# Nanobody mutations against a Phenylobacterium deserti DUF4376 protein

The target is a DUF4376 domain-containing protein from Phenylobacterium deserti, possibly one domain of it: MPQPFEAFRRRKLAEVNAAYAEYLAKGFPTAPFEGEPEPETLQCRHDTDRTNWISLQIACFATRDAGLEGELIPAPGIRCTSNRMYRITYGDALARLWVLFDQANAAQANFWRLKDAVRDCPTRQALNDIDLSEGWP

The starting nanobody, numbered sequentially along its chain, is: QVQLQESGGGLVQPGGSLRLSCAASGSTFSRLNMGWYRQAPGKQRELVAAITISGNTYYADSVKGRFTISRDNAKNTVYLQMNSLKPEDTAVYYCTASDGRDQGYYWGQGTQVTVSS

Modelled complex:
């Protein structure tokens, strides 16, 4: 028969998953684009978003190796959470992607830390004491 | 809101060194990703160096091996040590900060660096 504590643990794990999804849904800040004073954010919510960014990163490395990092990325460019799109150089894209991946990886690491903390908790009191707002980059 | 104050710019001869500082206030500094952009006249701005909350660093290829970014969380300050300066490093250098929790992105006023004989 299921124990009340294990049902409570499962609920807390679901809350960790939700906190991570909520964090990712905000997007990741990037420097304002030339000619646009408002800050922008980049979406990296899931594997599909990350795969699309990795595809661009590969092209950025290839153009840098060829000395072509000053060329514009293909239209329509980078699409931000605002739905605005920006054709920037491969060099600018690479710099932005480096920052994006560092932040996304840090968020994923905090997600794993919180899941492990919940899974390893020995008591309801310890479970209640886990602060789901802690550690996000 | 985060406020950023740069210092340390100036005129220097080729081969010389400068150290830029940027003091941050208005948020918990250890939670900020910090960076330096530069913009030369008639050029687009470019990210020169960045240091994240995890301590990882990025450098543009044009400055690798010559510039070093570091942070002192106790002083709420990020530094850019610029060695072996070249005329092409002449630009206004802007301190930047970002906070992934609120999507804030912040700029300083900029400090002029001029490398000229």
């Amino acid at each position: 028969m299921p124990q009340p504590f294990e049902a409570f643990r499962r609920r807390k794990l679901a809350e960790v998953n939700a906190a991570y999804a909520e964090y990712l849904a905000k997007g990741f800040p990037t420097a304002p684009f030339e000619g646009e004073p408002e800050p922008e954010t980049l979406q990296c919510r899931h594997d599909t978003d990350r795969t699309n960014w990795i595809s661009l990163q590969i092209a950025c490395f290839a153009t840098r190796d060829a000395g072509l990092e000053g060329e514009l990325i293909p239209a329509p460019g980078i699409r931000c959470t605002s739905n605005r799109m920006y054709r920037i150089t491969y060099g600018d894209a690479l710099a932005r992607l480096w920052v994006l991946f560092d932040q996304a990886n840090a968020a994923q690491a905090n997600f794993w830390r919180l899941k492990d903390a919940v899974r390893d908790c020995p008591t309801r009191q310890a479970l209640n004491d886990i602060d789901l707002s802690e550690g996000w980059p | 809101q985060v406020q950023l104050q740069e210092s340390g710019g100036g005129l220097v001869q080729p081969g010389g060194s400068l150290r830029l500082s940027c003091a941050a206030s208005g948020s918990t500094f250890s939670r900020l990703n910090m960076g330096w952009y530069r913009q030369a006249p008639g050029k687009q701005r470019e990210l020169v160096a960045a240091i994240t909350i995890s301590g990882n660093t990025y450098y543009a290829d044009s400055v690798k091996g010559r510039f070093t970014i570091s942070r002192d969380n106790a002083k709420n300050t990020v530094y850019l040590q610029m060695n072996s300066l070249k005329p092409e490093d002449t630009a206004v250098y802007y301190c930047t900060a970002s906070d992934g929790r609120d999507q804030g992105y912040y700029w300083g006023q900029g400090t002029q660096v001029t490398v000229s004989s």

The site combines a loop carrying target P29 to E34, met by CDR3 and the framework, with a helix carrying A95, W98 and D102, met mainly by CDR2. All structures and outcomes here are computed, with each effect drawn from comparing predicted interfaces and none from experiment. Each variant mutates the parent, the best nanobody so far.

## N56W + G104W + Y105L

Computed binding goes down sharply, and no reliable pose emerges. In the parent, CDR2's N56 hydrogen-bonds to target D102, while CDR3's Y105 lies against target T30, A31 and P32. The variant alters both contacts and adds bulk at 104, so the cause cannot be singled out.

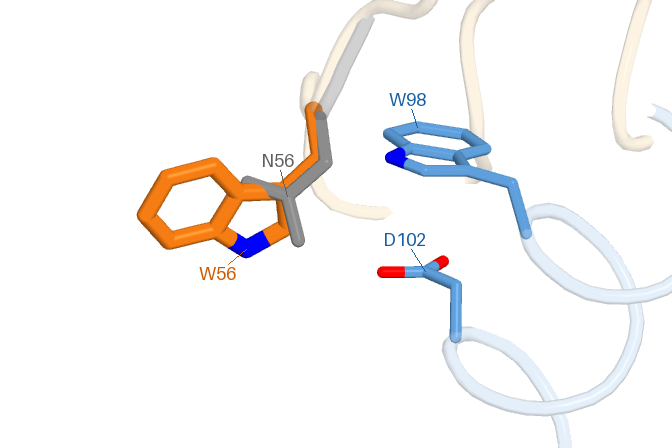
N56W, laid onto the parent's pose near target W98 and D102, with the old side chain gray, the new one orange and target residues blue. Throughout, dashed lines are the polar contacts of just the one model drawn; the text goes by what most predictions agree on, which may be fewer bonds.

## N33D + I53L

Computed binding falls steeply, again without a dependable pose. Binder N33 in CDR1 had grazed target Q103, and I53 had rested on target P137. Aspartate may be unwelcome near the acidic target D102, though leucine's different branching could also matter.

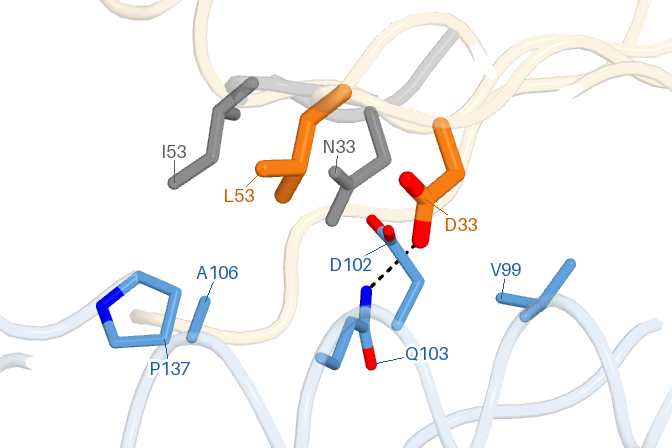
N33D + I53L near target D102, Q103 and P137.

## G100E + Y105D

Computed binding goes far down, leaving the placement uncertain. Binder G100 had only brushed target Y23, P29 and P137. Two acids now enter CDR3, one replacing the ring against the target loop, where burying a charge is probably costly.

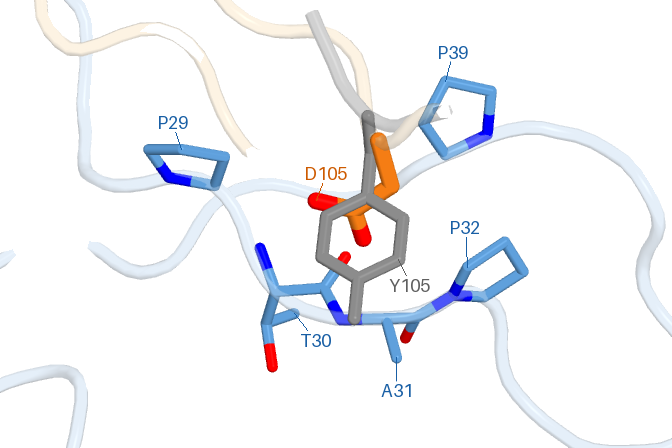
Y105D, overlaid on the parent's pose, with target P29 to P32.

## R31I + T52W + Y105F

Computed binding drops heavily, and the complex cannot be modelled with confidence. The binder gives up the side chains that hydrogen-bonded to the target's W136 backbone (R31) and D102 (T52). Tryptophan may also crowd the helix, whereas Y105F removes just a hydroxyl.

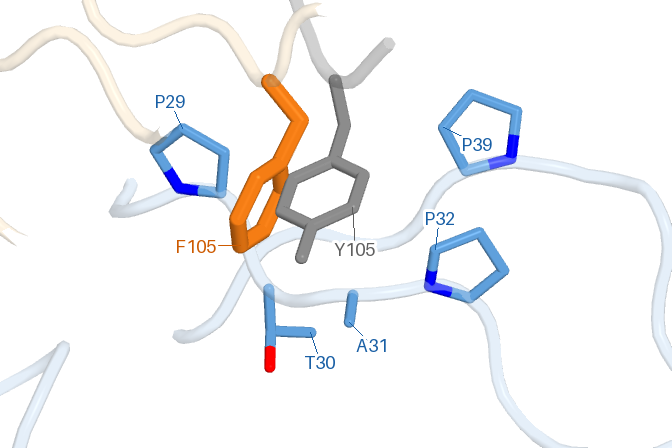
Y105F beside target P29 to P32.

## S98L + Y105W

Computed binding holds about level, and the parent stays. Binder L98 keeps target P29 and adds target Q103, while W105 extends the loop contact to target P29 and V99. Losses elsewhere, including binder T52's hydrogen bond to target D102, may offset this packing.

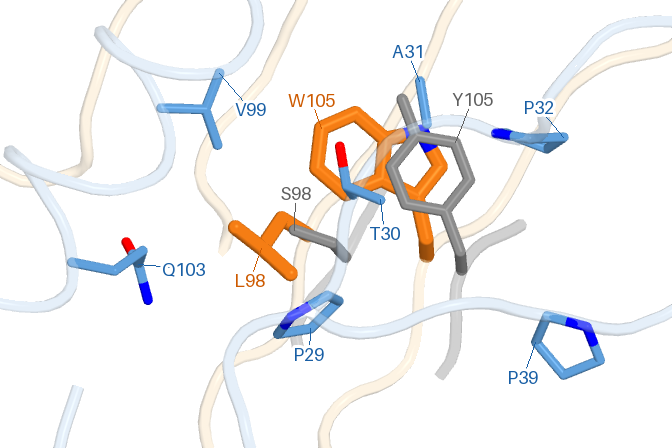
S98L + Y105W with target P29 to P32, V99 and Q103.

## R101Y + Y105F

Computed binding goes down a long way, with no trustworthy pose. Binder R101 had only skimmed target K26, W136 and P137, and phenylalanine keeps a ring at 105, so the parent's contacts do not explain the loss.

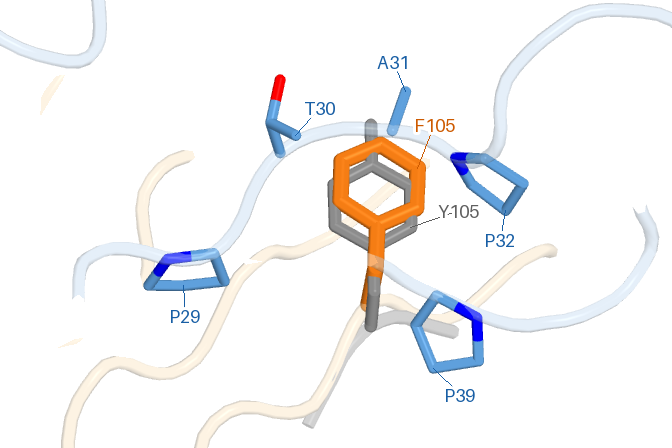
Y105F with target P29 to P32 and P39.

## T57S + Y105S

There is a large fall in computed binding, and the pose is unresolved. Binder T57 hardly touched target W98. Losing the ring at 105 seems the likelier cause, since serine cannot cover the same stretch of target loop.

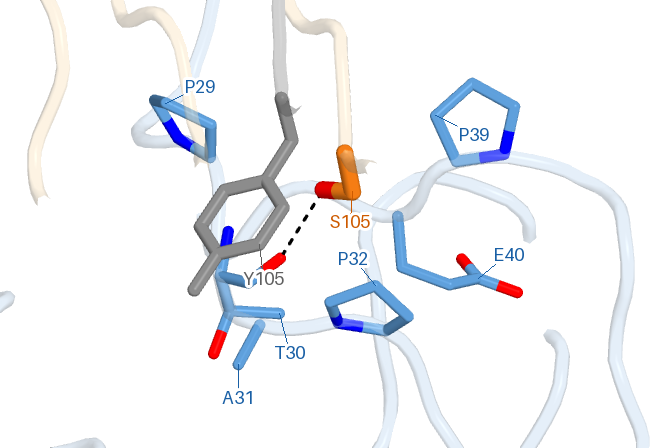
Y105S near target P29 to P32, P39 and E40.

## T52E + G100P

Computed binding drops sharply, without a convincing pose. Glutamate puts a long acid where binder T52 hydrogen-bonded to target D102, and proline restricts the CDR3 backbone. Either could be responsible.

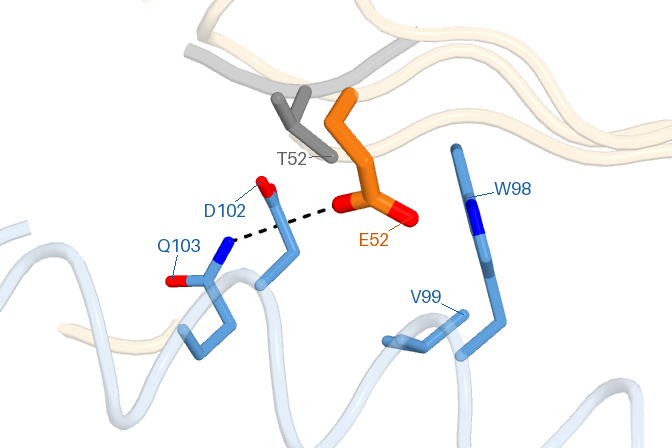
T52E near target W98, D102 and Q103.

## T52S + D99S + G100Q

Computed binding goes up, and this variant becomes the parent. Binder S52 keeps the hydrogen bond to target D102 with less packing, and S99, like the aspartate before it, just grazes target P29. Binder Q100 reaches where glycine could not, hydrogen-bonding to the backbone of target Y23 and G27 and packing against Y23 and P29. That is the most visible gain, although its contribution is not isolated.

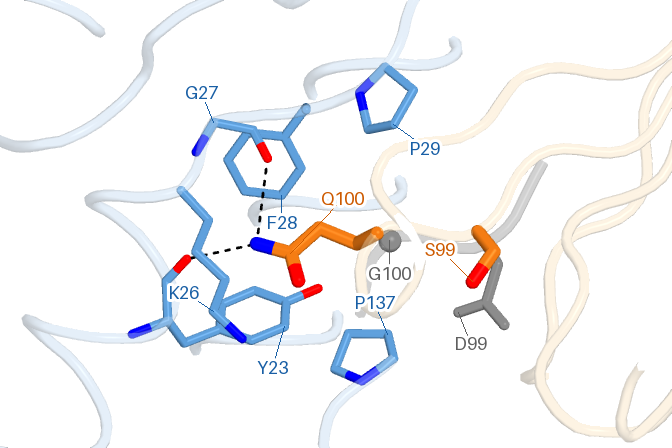
D99S + G100Q with target Y23, G27 and P29.

## Q100F + G104K + Y105F

Computed binding is essentially unchanged, so the parent is kept. Binder F100 trades the backbone hydrogen bonds for packing on target Y23, K26, G27, F28 and Q103. Binder K104 scarcely meets the target, and F105 keeps target T30 and A31 but loses P32. The tyrosine hydroxyl at 105 appears dispensable in this setting.

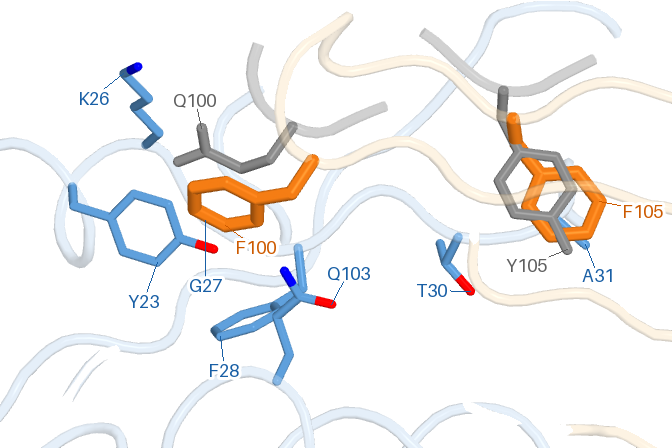
Q100F + Y105F with target Y23, K26, F28, T30 and A31.

## S52I + G104Y

Computed binding goes down markedly. Binder I52 presses on target D102 and Q103 but cannot hydrogen-bond, which probably leaves the carboxylate poorly satisfied. Binder Y104 finds target P39, yet the binder's R31 and Q103 lose their bonds to the target backbone.

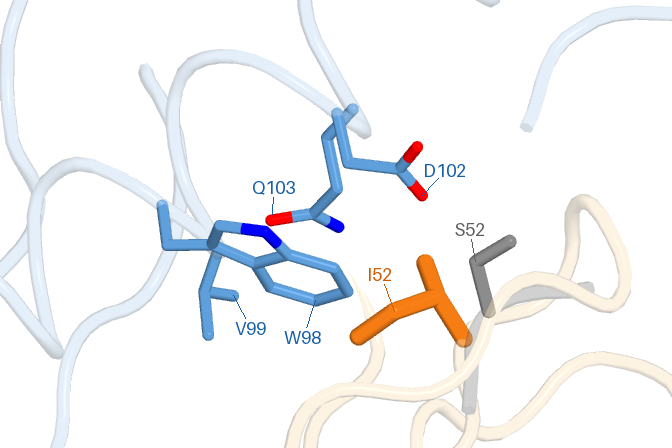
S52I beside target W98, D102 and Q103.

## S52D + I53N

Computed binding rises, giving a new parent. The contacts do not account for this: binder D52 sits against the like-charged target D102, N53 barely reaches target P137, and binder N56 loses its bond to D102. Asparagine may simply suit position 53 better than isoleucine.

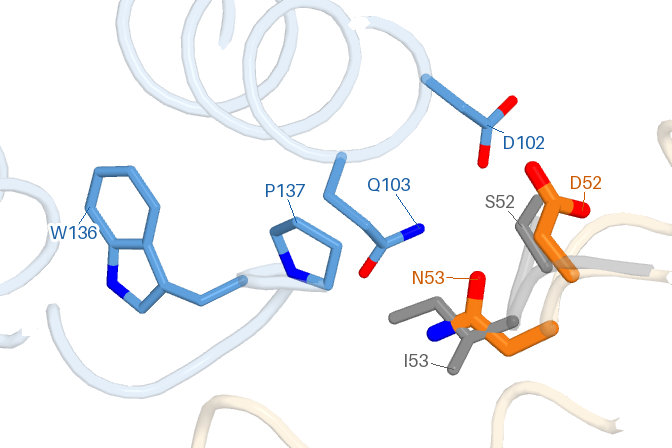
S52D + I53N with target D102, Q103 and P137.

## N56Y + S99A + Y105N

Computed binding falls far below the parent's, and no pose is secure. Binder N56 and S99 made only glancing contacts, while Y105 covered target P29 to P32. Removing that ring is a plausible cause, as is added bulk at 56.

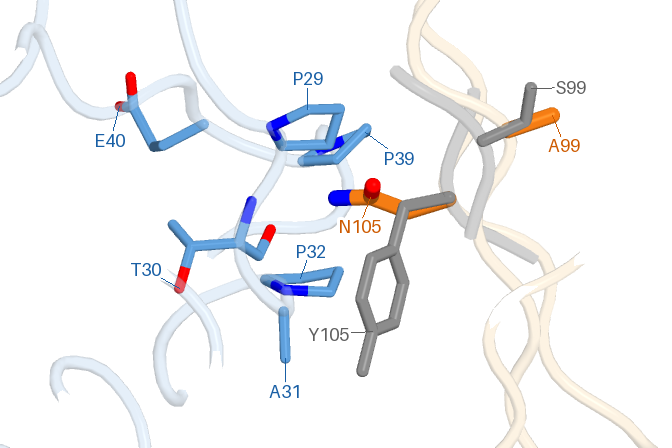
Y105N + S99A, superposed on the parent's pose, with target P29 to P32.

## M34I + D52S

Computed binding goes up, and both mutations are carried forward. Serine removes the like-charge pairing and restores the hydrogen bond to target D102. Binder N56 regains its bond to D102 too, while N53 now hydrogen-bonds to target Q103 and packs on P137. Binder position 34 has no steady target contact before or after, so any effect from it is presumably indirect.

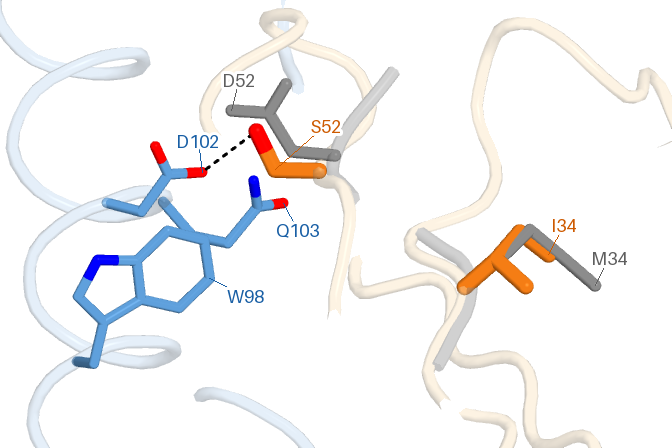
M34I + D52S with target W98, D102 and Q103.

## N33D + A50V

Computed binding goes down substantially. Binder D33 keeps the asparagine's hydrogen bond to target Q103 but brings negative charge close to target D102. Binder V50 packs more closely on target W98 than alanine did, while N53 loses its bond to target Q103. Repulsion would fit both N33D variants, though neither tests it alone.

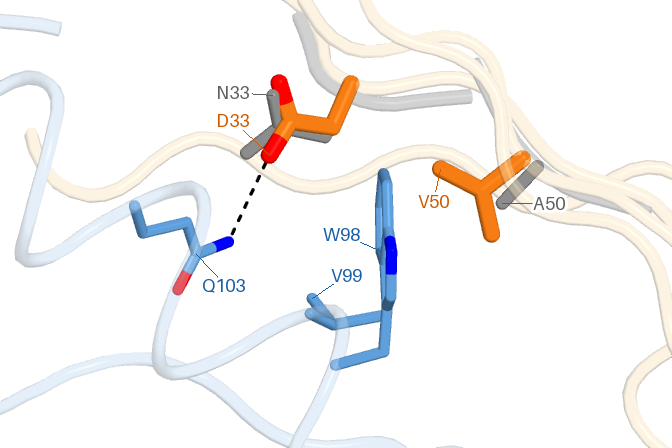
N33D + A50V near target W98, V99 and Q103.

## S54A + Y58F + S98A

Computed binding suffers a large drop. Binder A54 loses serine's light touch on the target helix, F58 still packs on target A95 and W98, and A98 still grazes target P29. Farther away, binder Q39 and R45 lose contacts with target E34. These modest changes explain the size of the drop poorly.

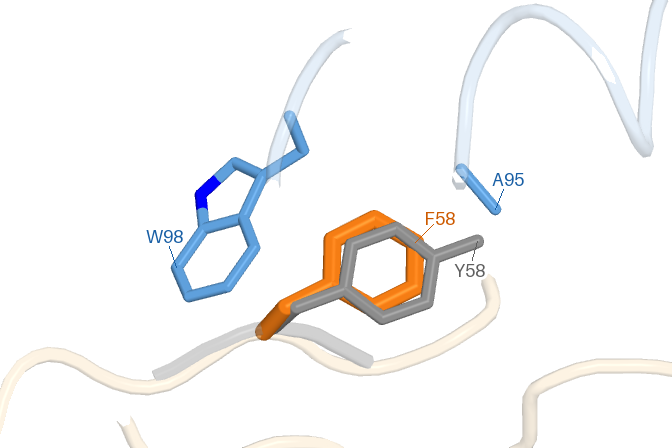
Y58F against target A95 and W98.

## S52K + Q100D

Computed binding plunges, and no credible pose remains. Lysine could in principle pair with target D102 but may be too long for this spot. Aspartate at binder 100 lacks the reach and amide donor that glutamine offered the backbone of target Y23 and G27.

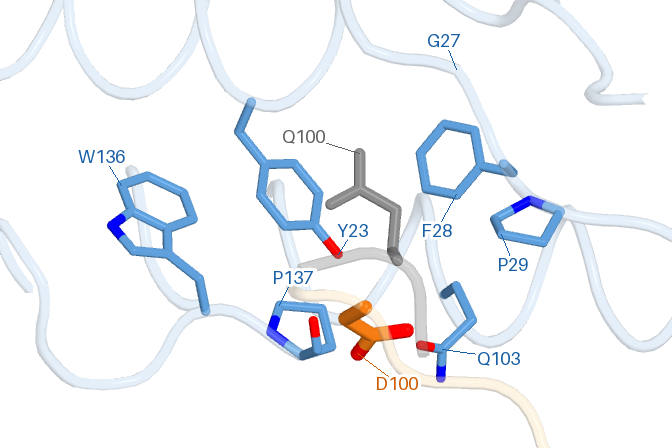
Q100D, placed on the parent's pose, near target Y23, G27 and P29.

## S52A + Y105W

Computed binding goes down. Binder W105 covers target P29 to P32 as tyrosine did, but A52 cannot hydrogen-bond to target D102. Binder S54 picks up a bond to D102, while Q39 loses its bond to target E34. The missing hydroxyl at 52 is a reasonable suspect, though not isolated.

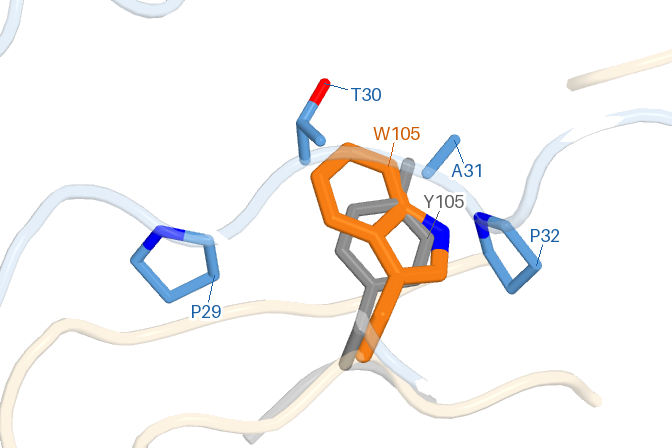
Y105W against target P29 to P32.

## The resulting design

The best design carries M34I + T52S + I53N + D99S + G100Q, with a confidently modelled interface and computed binding far above the starting nanobody's: QVQLQESGGGLVQPGGSLRLSCAASGSTFSRLNIGWYRQAPGKQRELVAAISNSGNTYYADSVKGRFTISRDNAKNTVYLQMNSLKPEDTAVYYCTASSQRDQGYYWGQGTQVTVSS

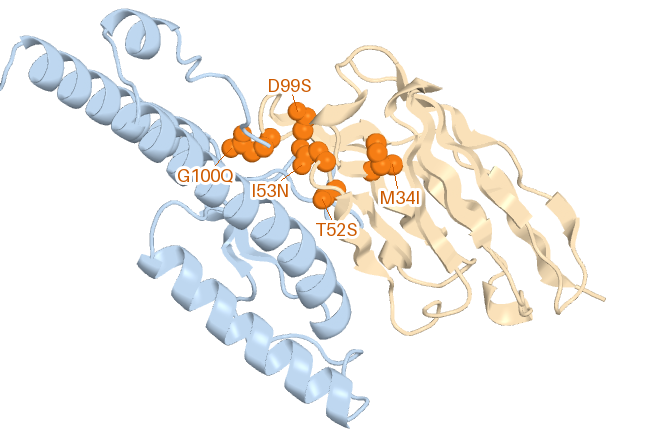
The whole final complex, target pale blue and binder pale orange, with side chains that differ from the start as orange spheres.

## What the predictions favor

At the target helix, the predictions favor small, neutral hydrogen-bonding side chains: binder S52 and N56 for target D102, and N33 and N53 for target Q103. Aspartate at 52 is tolerated, but the design with serine and M34I fares better. Variants with larger residues at 52 or 56, or aspartate at 33, all fare poorly.

At the target loop, they favor an aromatic ring at binder 105 over target P29 to P32, and glutamine at 100 for the backbone of target Y23 and G27, with phenylalanine a possible alternative. Acids or proline at 100, non-aromatic residues at 105 and large rings at 104 are best avoided, although each was tried only alongside other mutations.

The best design also retains contacts that look worth preserving: binder Y58 on target A95 and W98, Y37 and W107 on target A31 and P32, Q39 and R45 with target E34, and D61 paired with target R64.